# Minibinder against ATP synthase subunit delta: interface notes

## The covered surface

The binder covers a mixed surface on mitochondrial ATP synthase subunit delta from Ascomycota, part of the enzyme that makes most of the cell's ATP. One side is the target's N-terminal helix, small and greasy with a few charges. The middle is a set of strands and loops with exposed backbone and several aromatic rings. The far side is a pair of C-terminal helices, where aliphatic side chains alternate with acids. The binder is a three-helix minibinder of 75 residues.

Everything here, structures and outcomes alike, is calculated, and nothing has been measured. Whether any of these designs really binds is unknown.

Target sequence: MNSLRIARAALRVRPTAVRAPLQRRGYAEAVADKIKLSLSLPHQAIYKSQDVVQVNIPAVSGEMGVLANHVPSIEQLKPGLVEVIEESGSNKQYFLSGGFAVVQPGSKLSINAVEGYALEDFSAEAVRAQIAEAQKIVSGGGSQQDIAEAQVELEVLESLQAVLK

Starting design, the first current lead: QEEFEEFIEGHLEGLAQFLDLESLKIEYRRMRIFYELNKDKLSEEDKEKTEKVLEALKELIEILEEMRRSGRFSQ

The predicted pose of the binder on its target:
Amino acid sequence: MNSLRIARAALRVRPTAVRAPLQRRGYAEAVADKIKLSLSLPHQAIYKSQDVVQVNIPAVSGEMGVLANHVPSIEQLKPGLVEVIEESGSNKQYFLSGGFAVVQPGSKLSINAVEGYALEDFSAEAVRAQIAEAQKIVSGGGSQQDIAEAQVELEVLESLQAVLK
Amino acid sequence: QEEFEEFIEGHLEGLAQFLDLESLKIEYRRMRIFYELNKDKLSEEDKEKTEKVLEALKELIEILEEMRRSGRFSQ
Repeated sequence: MNSLRIARAALRVRPTAVRAPLQRRGYAEAVADKIKLSLSLPHQAIYKSQDVVQVNIPAVSGEMGVLANHVPSIEQLKPGLVEVIEESGSNKQYFLSGGFAVVQPGSKLSINAVEGYALEDFSAEAVRAQIAEAQKIVSGGGSQQDIAEAQVELEVLESLQAVLK
Repeated sequence: QEEFEEFIEGHLEGLAQFLDLESLKIEYRRMRIFYELNKDKLSEEDKEKTEKVLEALKELIEILEEMRRSGRFSQ
């Protein structure tokens, strides 16, 4: 993978390819009782068009639950918990830093995360240590840019700490 | 992996369209701290993948900064 190629490709804006309007077709839709979820993290594909019962996402517009036959939408995600309720009844939790969720006709949901991990992968002790480091910088331990960066880190770390057990 | 590459290309393209440069820097910082929290649990392959994503985002930010400095000076 060439990081420069990827960065240059991101700068090639193709409105019809990236900003395609949501398409609604009001005929011949099958009634579904499950969602086909695709969820990819940087280091693994968690779900590949897999049937699930419900997905709860931390959209910037507000917390939303996506079930079968949800209206089409595009949602930007804020840092927070994505919950997947599987057909088995299992509830899987992933804390995402951000990304996009696209709900398409036909009960399809794609979540494209920038970064995230299963909630169980985080160590509360490691999170607490990182909070302490960021707080030192916020308290005047660096340049104005260093402080601004530490504030970004502190915000997401505190949100994560609030959901850890 | 083609899904991984398509994900990153599409995600960064969307971010570049909708987010200003300062917001992209925020995403980069968030990704770095998540990686630091979890990298000891990742395989070498997953570390490599994550580092490539970080580098791509960093390079996107650098390109945008250069364009701002050398462009029309629009804010």

## Strand edge and C-terminal helix

The first mutant carries F7H + G14K, both in binder helix 1. Predicted affinity is about unchanged, so the starting design stays the current lead. Phe7 only grazes the target's Ser40, while His7 hydrogen-bonds through its side chain to the backbone of Leu41. Lys14 gains contact with Phe100, where Gly14 had none. Perhaps one new polar contact at this edge is too little to matter.

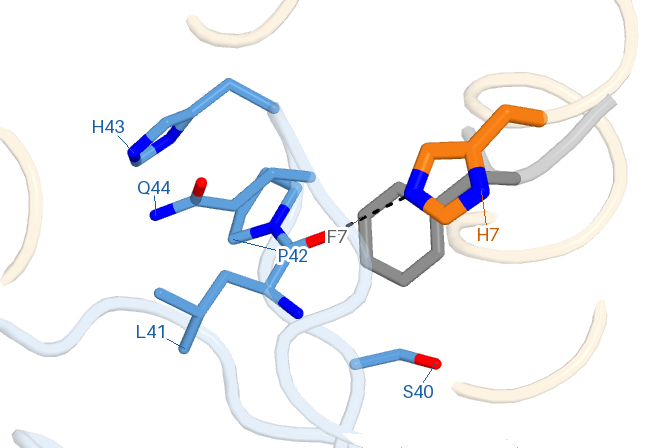
F7H beside target residues Ser40 to Gln44, with the old binder laid onto the new pose; old side chain gray, new one orange, target residues blue. Only one of the repeated predictions is pictured each time, with dashes for its possible hydrogen bonds; the text counts only contacts that most of the models share.

The next mutant has a single substitution, R29I, in binder helix 2. Predicted binding is far stronger, and this mutant becomes the current lead. Arg29 forms a salt bridge with the target's Glu149. Ile29 gives that up but lies against Glu149, Val152 and Glu153. A likely reason is that an aliphatic side chain suits Val152 better than a charged one does.

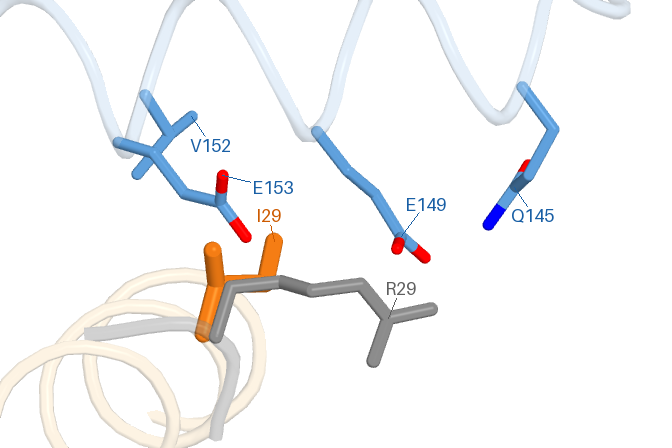
R29I beside target residues Gln145, Glu149, Val152 and Glu153.

## The Ser97–Gly99 turn

E27R + E55Q changes binder helices 2 and 3. Computed binding goes down sharply, and the current lead stays. Glu27 hydrogen-bonds to the target's Ser97 and rests on Gly98 and Val114; Arg27 loses that bond and makes only loose contact with Gln76, Gly99 and Val114. Residue 55 hardly meets the target either way. The reversed charge at 27 may be what disturbs the turn, though the pair is not separated.

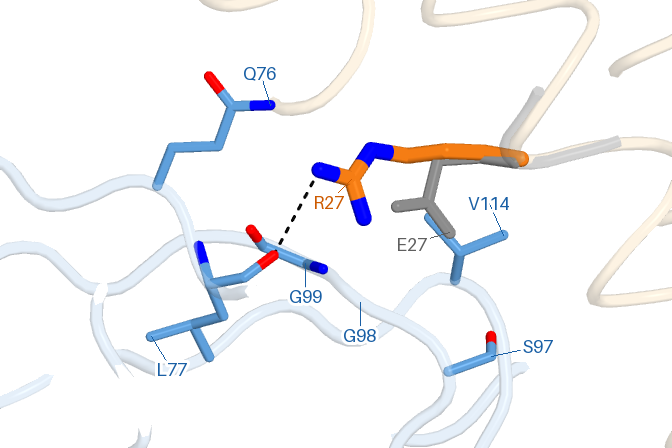
E27R beside target residues Gln76 to Gly99 and Val114.

E13T + E27P affects helices 1 and 2. The modelled interface deteriorates severely, and the lead is kept. In the lead, Glu13 touches the target's Ala10 and Val13, and Glu27 holds Ser97. The mutant's placement is too uncertain to read new contacts from. Proline commonly disrupts a helix, which may contribute here.

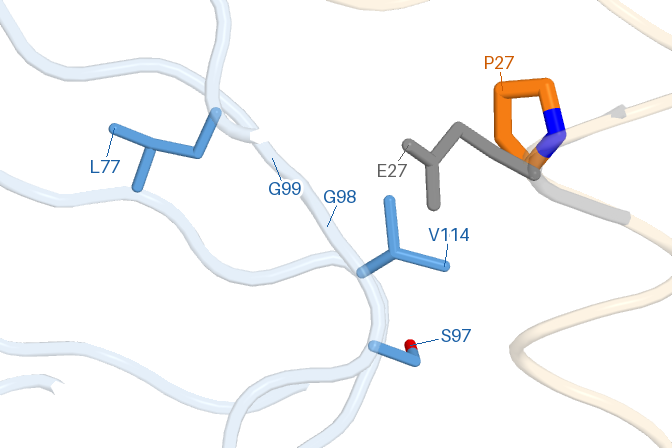
E27P beside target residues Leu77, Ser97, Gly98, Gly99 and Val114.

R30K is tested alone, one helical turn from position 27. Predicted affinity decreases greatly, and the lead does not change. Arg30 lies against the target's Pro79, Ser97 and Val156, and its side chain hydrogen-bonds to the backbone of Ser97. No trustworthy placement exists for Lys30. Lysine keeps the positive charge but has fewer hydrogen-bonding groups, so charge alone is probably not enough.

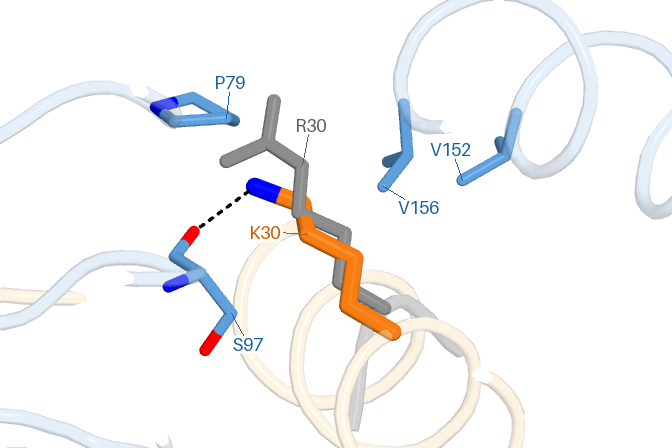
R30K beside target residues Pro79, Ser97, Val152 and Val156.

## N-terminal helix and the Tyr117–Phe122 corner

I8Y + N38A pairs a helix 1 position with a helix 2 position. Predicted binding is weaker, and the lead remains. Tyr8 leaves the target's Ile6 and only brushes Pro42. Ala38 keeps Tyr117 but loses Phe122, and the binder's Glu5 loses its salt bridge with the target's Arg5. Alanine's small size may leave the corner underfilled, but either substitution could be responsible.

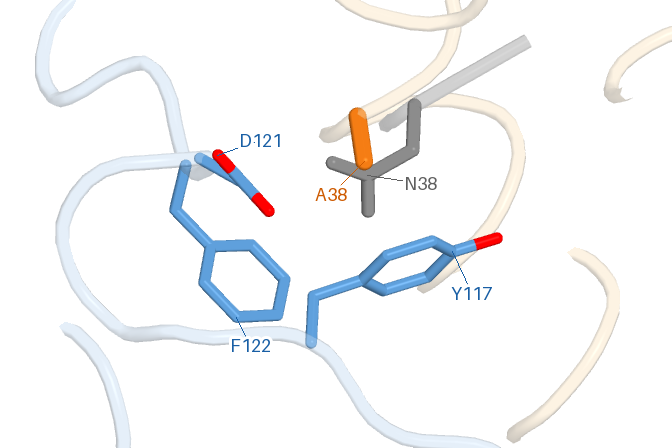
N38A beside target residues Tyr117, Asp121 and Phe122.

L12A + L24E changes helices 1 and 2. The modelled interface is much worse, and the lead stays in place. Leu12 sits loosely by the target's Ile6 and Ala10, whereas Ala12 meets Ser3 and Leu4. Glu24 gains a salt bridge with Arg14. The whole binder shifts, however, and Phe4 and Phe7 lose contacts with His43 and Pro42. Alanine offers less greasy surface than leucine, a possible cause of the shift.

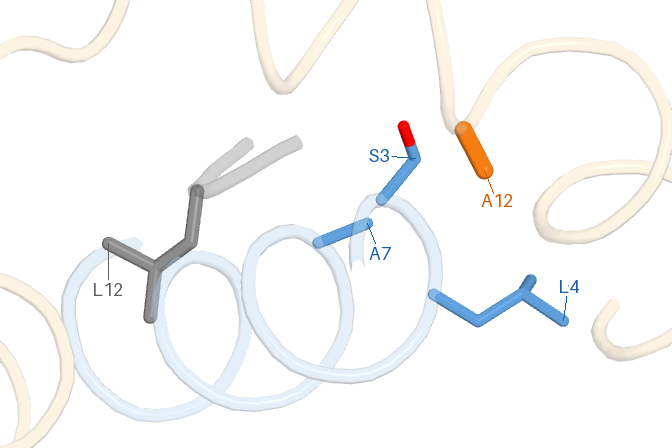
L12A beside target residues Ser3, Leu4 and Ala7, with the old binder laid onto the new pose.

L12F + F34Y again changes helices 1 and 2. Computed binding drops steeply, and the lead is retained. Phe34 is surrounded by the target's Phe95, Leu96, Ser97, Glu115, Gly116, Tyr117, Phe122 and Val156. No new contacts can be trusted in the mutant. The hydroxyl that tyrosine adds may be unwelcome in so crowded a place, but L12F could equally be at fault.

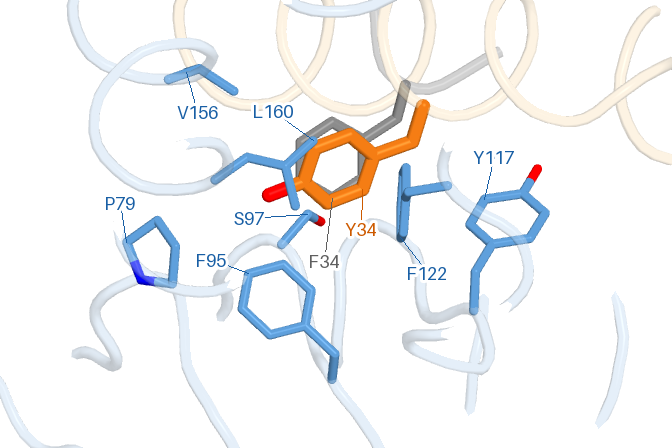
F34Y beside target residues including Phe95, Tyr117, Phe122 and Val156.

## The C-terminal helices

L37M + K52D changes helices 2 and 3. Predicted affinity falls heavily, and the lead is unchanged. Leu37 touches the target's Phe122, Ala126, Val127, Gln130 and Leu157; Met37 keeps only the last two. Asp52 still touches Met1, as Lys52 did. The binder also shifts, so the lost contacts may be a result as much as a cause.

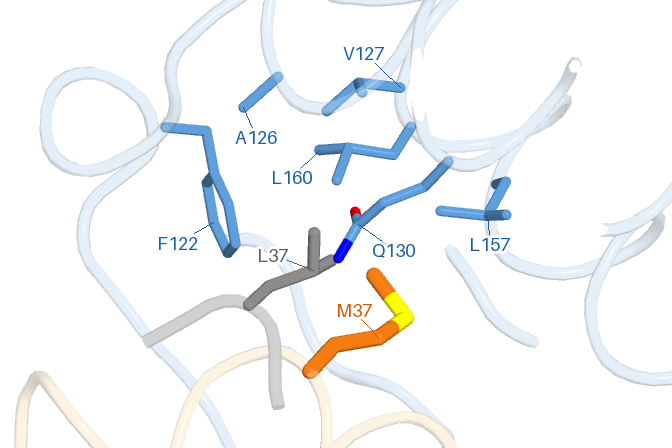
L37M beside target residues including Phe122, Ala126, Val127 and Gln130.

F7V + L37G trims one side chain in helix 1 and another in helix 2. The modelled interface deteriorates, and the lead holds. Val7 only skims the target's Pro42, losing His43 and Gln44, while Gly37 keeps no more than a loose touch on Gln130. Glycine has no side chain to fill the space leucine occupied, a plausible part of the loss.

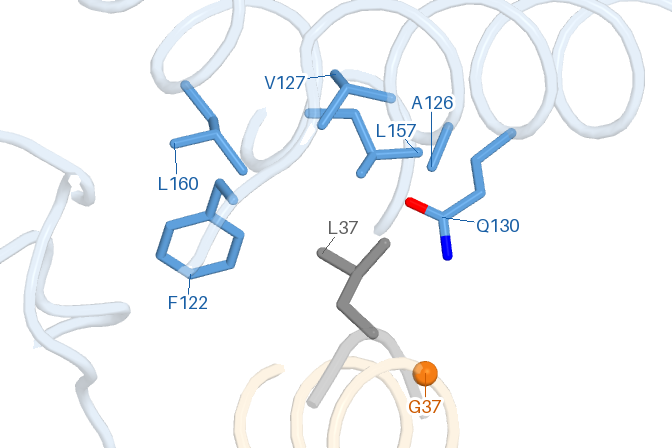
L37G beside target residues including Phe122, Ala126, Val127 and Gln130.

I33L + N38L lies wholly in helix 2. Predicted binding is about the same, so the lead is not replaced. Leu33 exchanges the target's Gln130 for Val156 while keeping Glu153 and Leu157. Leu38 keeps Tyr117 and Phe122 and adds Asp121. The binder's Ile8 and Glu9 lose contacts with the N-terminal helix, which may offset any gain.

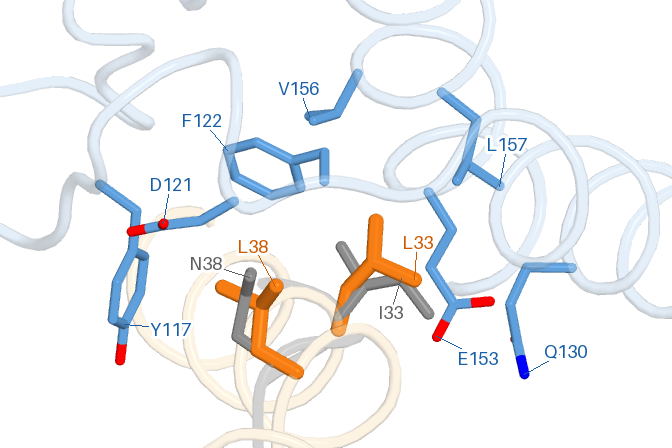
I33L and N38L beside target residues including Tyr117, Phe122, Glu153 and Leu157.

E13A + I29R changes helix 1 and puts arginine back at position 29. Computed binding goes down by a large margin, and the lead stands. Arg29 recovers the salt bridge with the target's Glu149 but loses Val152 and Glu153. Ala13 gives up Ala10 and Val13 for a faint touch on Ile6. The result agrees with R29I on its own, though E13A may share the blame.

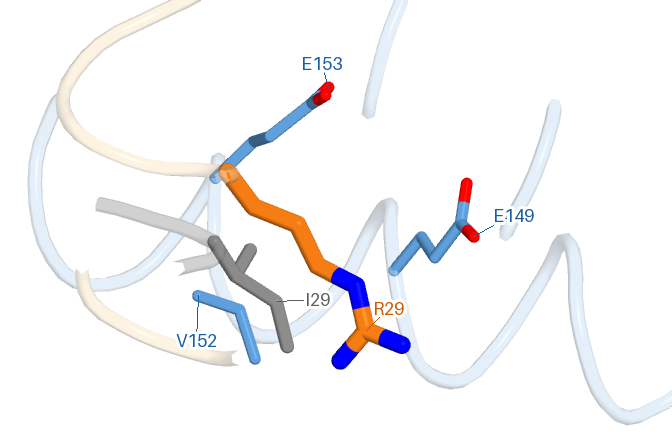
I29R beside target residues Glu149, Val152 and Glu153.

## Around Phe95, Tyr117 and Phe122

F34L + K52L changes helices 2 and 3. Predicted binding is stronger, and this mutant becomes the current lead. Leu34 touches fewer target residues than Phe34, keeping Phe95, Ser97, Tyr117 and Phe122. Leu52 trades Met1 for Asn2, Ser3 and Ile6. Replacing a charged side chain with a greasy one near Ile6 may help, but the two substitutions are not tested apart.

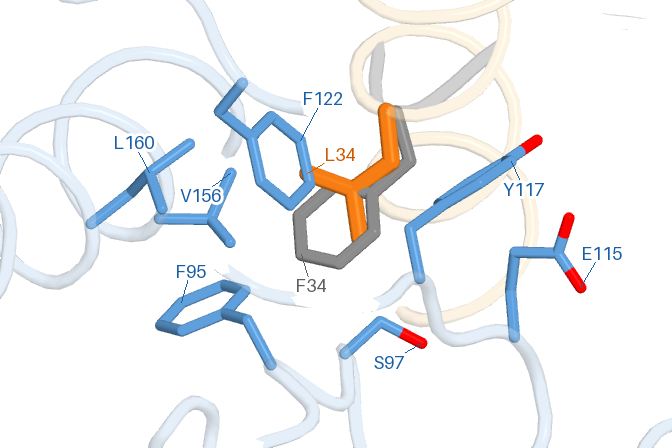
F34L beside target residues including Phe95, Ser97, Tyr117 and Phe122.

E9W + L37Y places an aromatic ring in helix 1 and another in helix 2. The modelled interface deteriorates badly, and the lead is kept. Trp9 still touches the target's Ile6 but loses Ala9 and the salt bridge with Arg5. Tyr37 touches the same four residues as Leu37: Phe122, Ala126, Val127 and Gln130. Losing the negative charge at 9 may matter; the contacts at 37 show no clear fault.

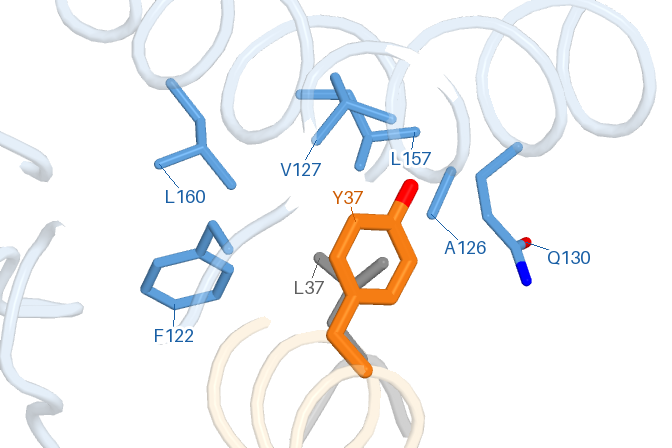
L37Y beside target residues including Phe122, Ala126, Val127 and Gln130.

L34I is a lone substitution in helix 2. Predicted affinity stays level, and the lead does not move. Ile34 keeps the target's Ser97, Tyr117 and Phe122 and swaps Phe95 for Glu115. The binder's Glu27 and Arg30 lose their hydrogen bonds to Ser97, and the contacts do not explain why this costs nothing overall. The two side chains are similar in size and greasiness.

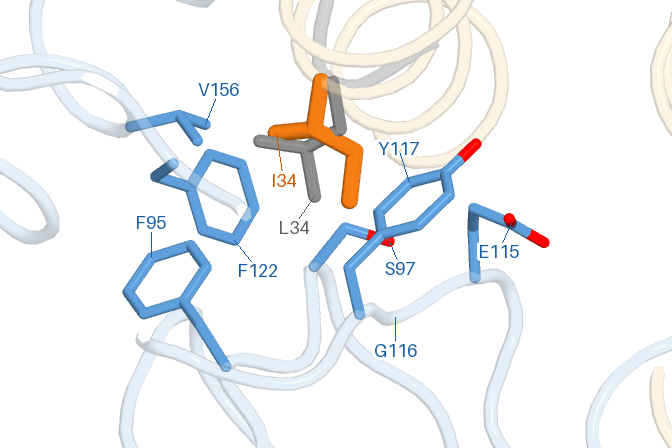
L34I beside target residues including Phe95, Ser97, Tyr117 and Phe122.

## Phe100 and the strand edge

L12W + F18E falls entirely in helix 1. Computed binding goes down, and the lead remains. Trp12 moves to the target's Pro42. Glu18 still meets Phe100 but loses Val18. A negative charge probably suits this greasy patch less well than phenylalanine, although L12W may contribute.

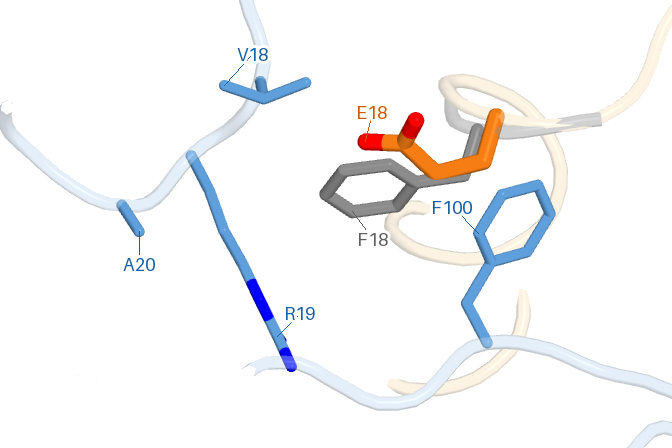
F18E beside target residues Val18, Arg19, Ala20 and Phe100.

E5Y + F7R also sits in helix 1. Predicted affinity increases, and this mutant becomes the current lead. Tyr5 loses the hydrogen bond to the target's Asn2 and the salt bridge with Arg5, leaving a light touch on Ile6. Arg7 gives up the packing of Phe7 on Pro42 and His43, but its side chain hydrogen-bonds to the backbone of Leu41, Pro42 and Gln44. Those bonds are a likely source of the gain, though the pair is not separated.

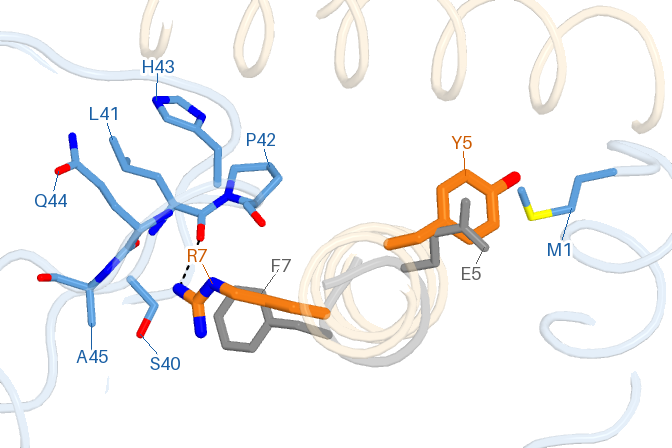
F7R and E5Y beside target residues including Met1, Leu41, Pro42 and Gln44.

This last lead is the best design overall, with E5Y + F7R + R29I + F34L + K52L relative to the start. Its predicted binding is far stronger than the starting design's.

Final design: QEEFYERIEGHLEGLAQFLDLESLKIEYIRMRILYELNKDKLSEEDKEKTELVLEALKELIEILEEMRRSGRFSQ

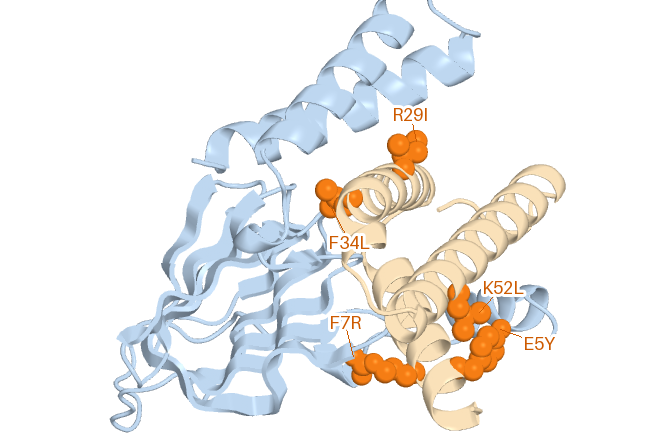
The whole final complex, target pale blue and binder pale orange, with the side chains that differ from the start as orange spheres.

## What this target wants from a binder

The clearest preferences lie in binder helix 2. At position 29, facing Glu149 and Val152, the predictions favor isoleucine over arginine, even though arginine forms a salt bridge. At 30 they favor arginine, and lysine is a poor stand-in. At 27, glutamate beside Ser97 looks worth keeping, since both mutants that replace it fare much worse, each with a second substitution.

Position 34 favors a greasy side chain near Phe95, Tyr117 and Phe122: leucine and isoleucine rank alike, while tyrosine appears only in a failing pair. Leucine at 37 is the safest choice against Phe122 to Gln130, as methionine, glycine and tyrosine all appear in weaker pairs. Positions 33 and 38 tolerate leucine together.

In helix 1, the evidence comes only from pairs. It leans toward arginine at 7, where the strand edge offers backbone to bond with, toward phenylalanine at 18 against Phe100, and toward keeping leucine at 12 and glutamate at 9 and 13. In helix 3, leucine at 52 suits the surroundings of Ile6. The predictions advise against trading greasy contact for a lone salt bridge at 29, proline at 27, or a negative charge at 18.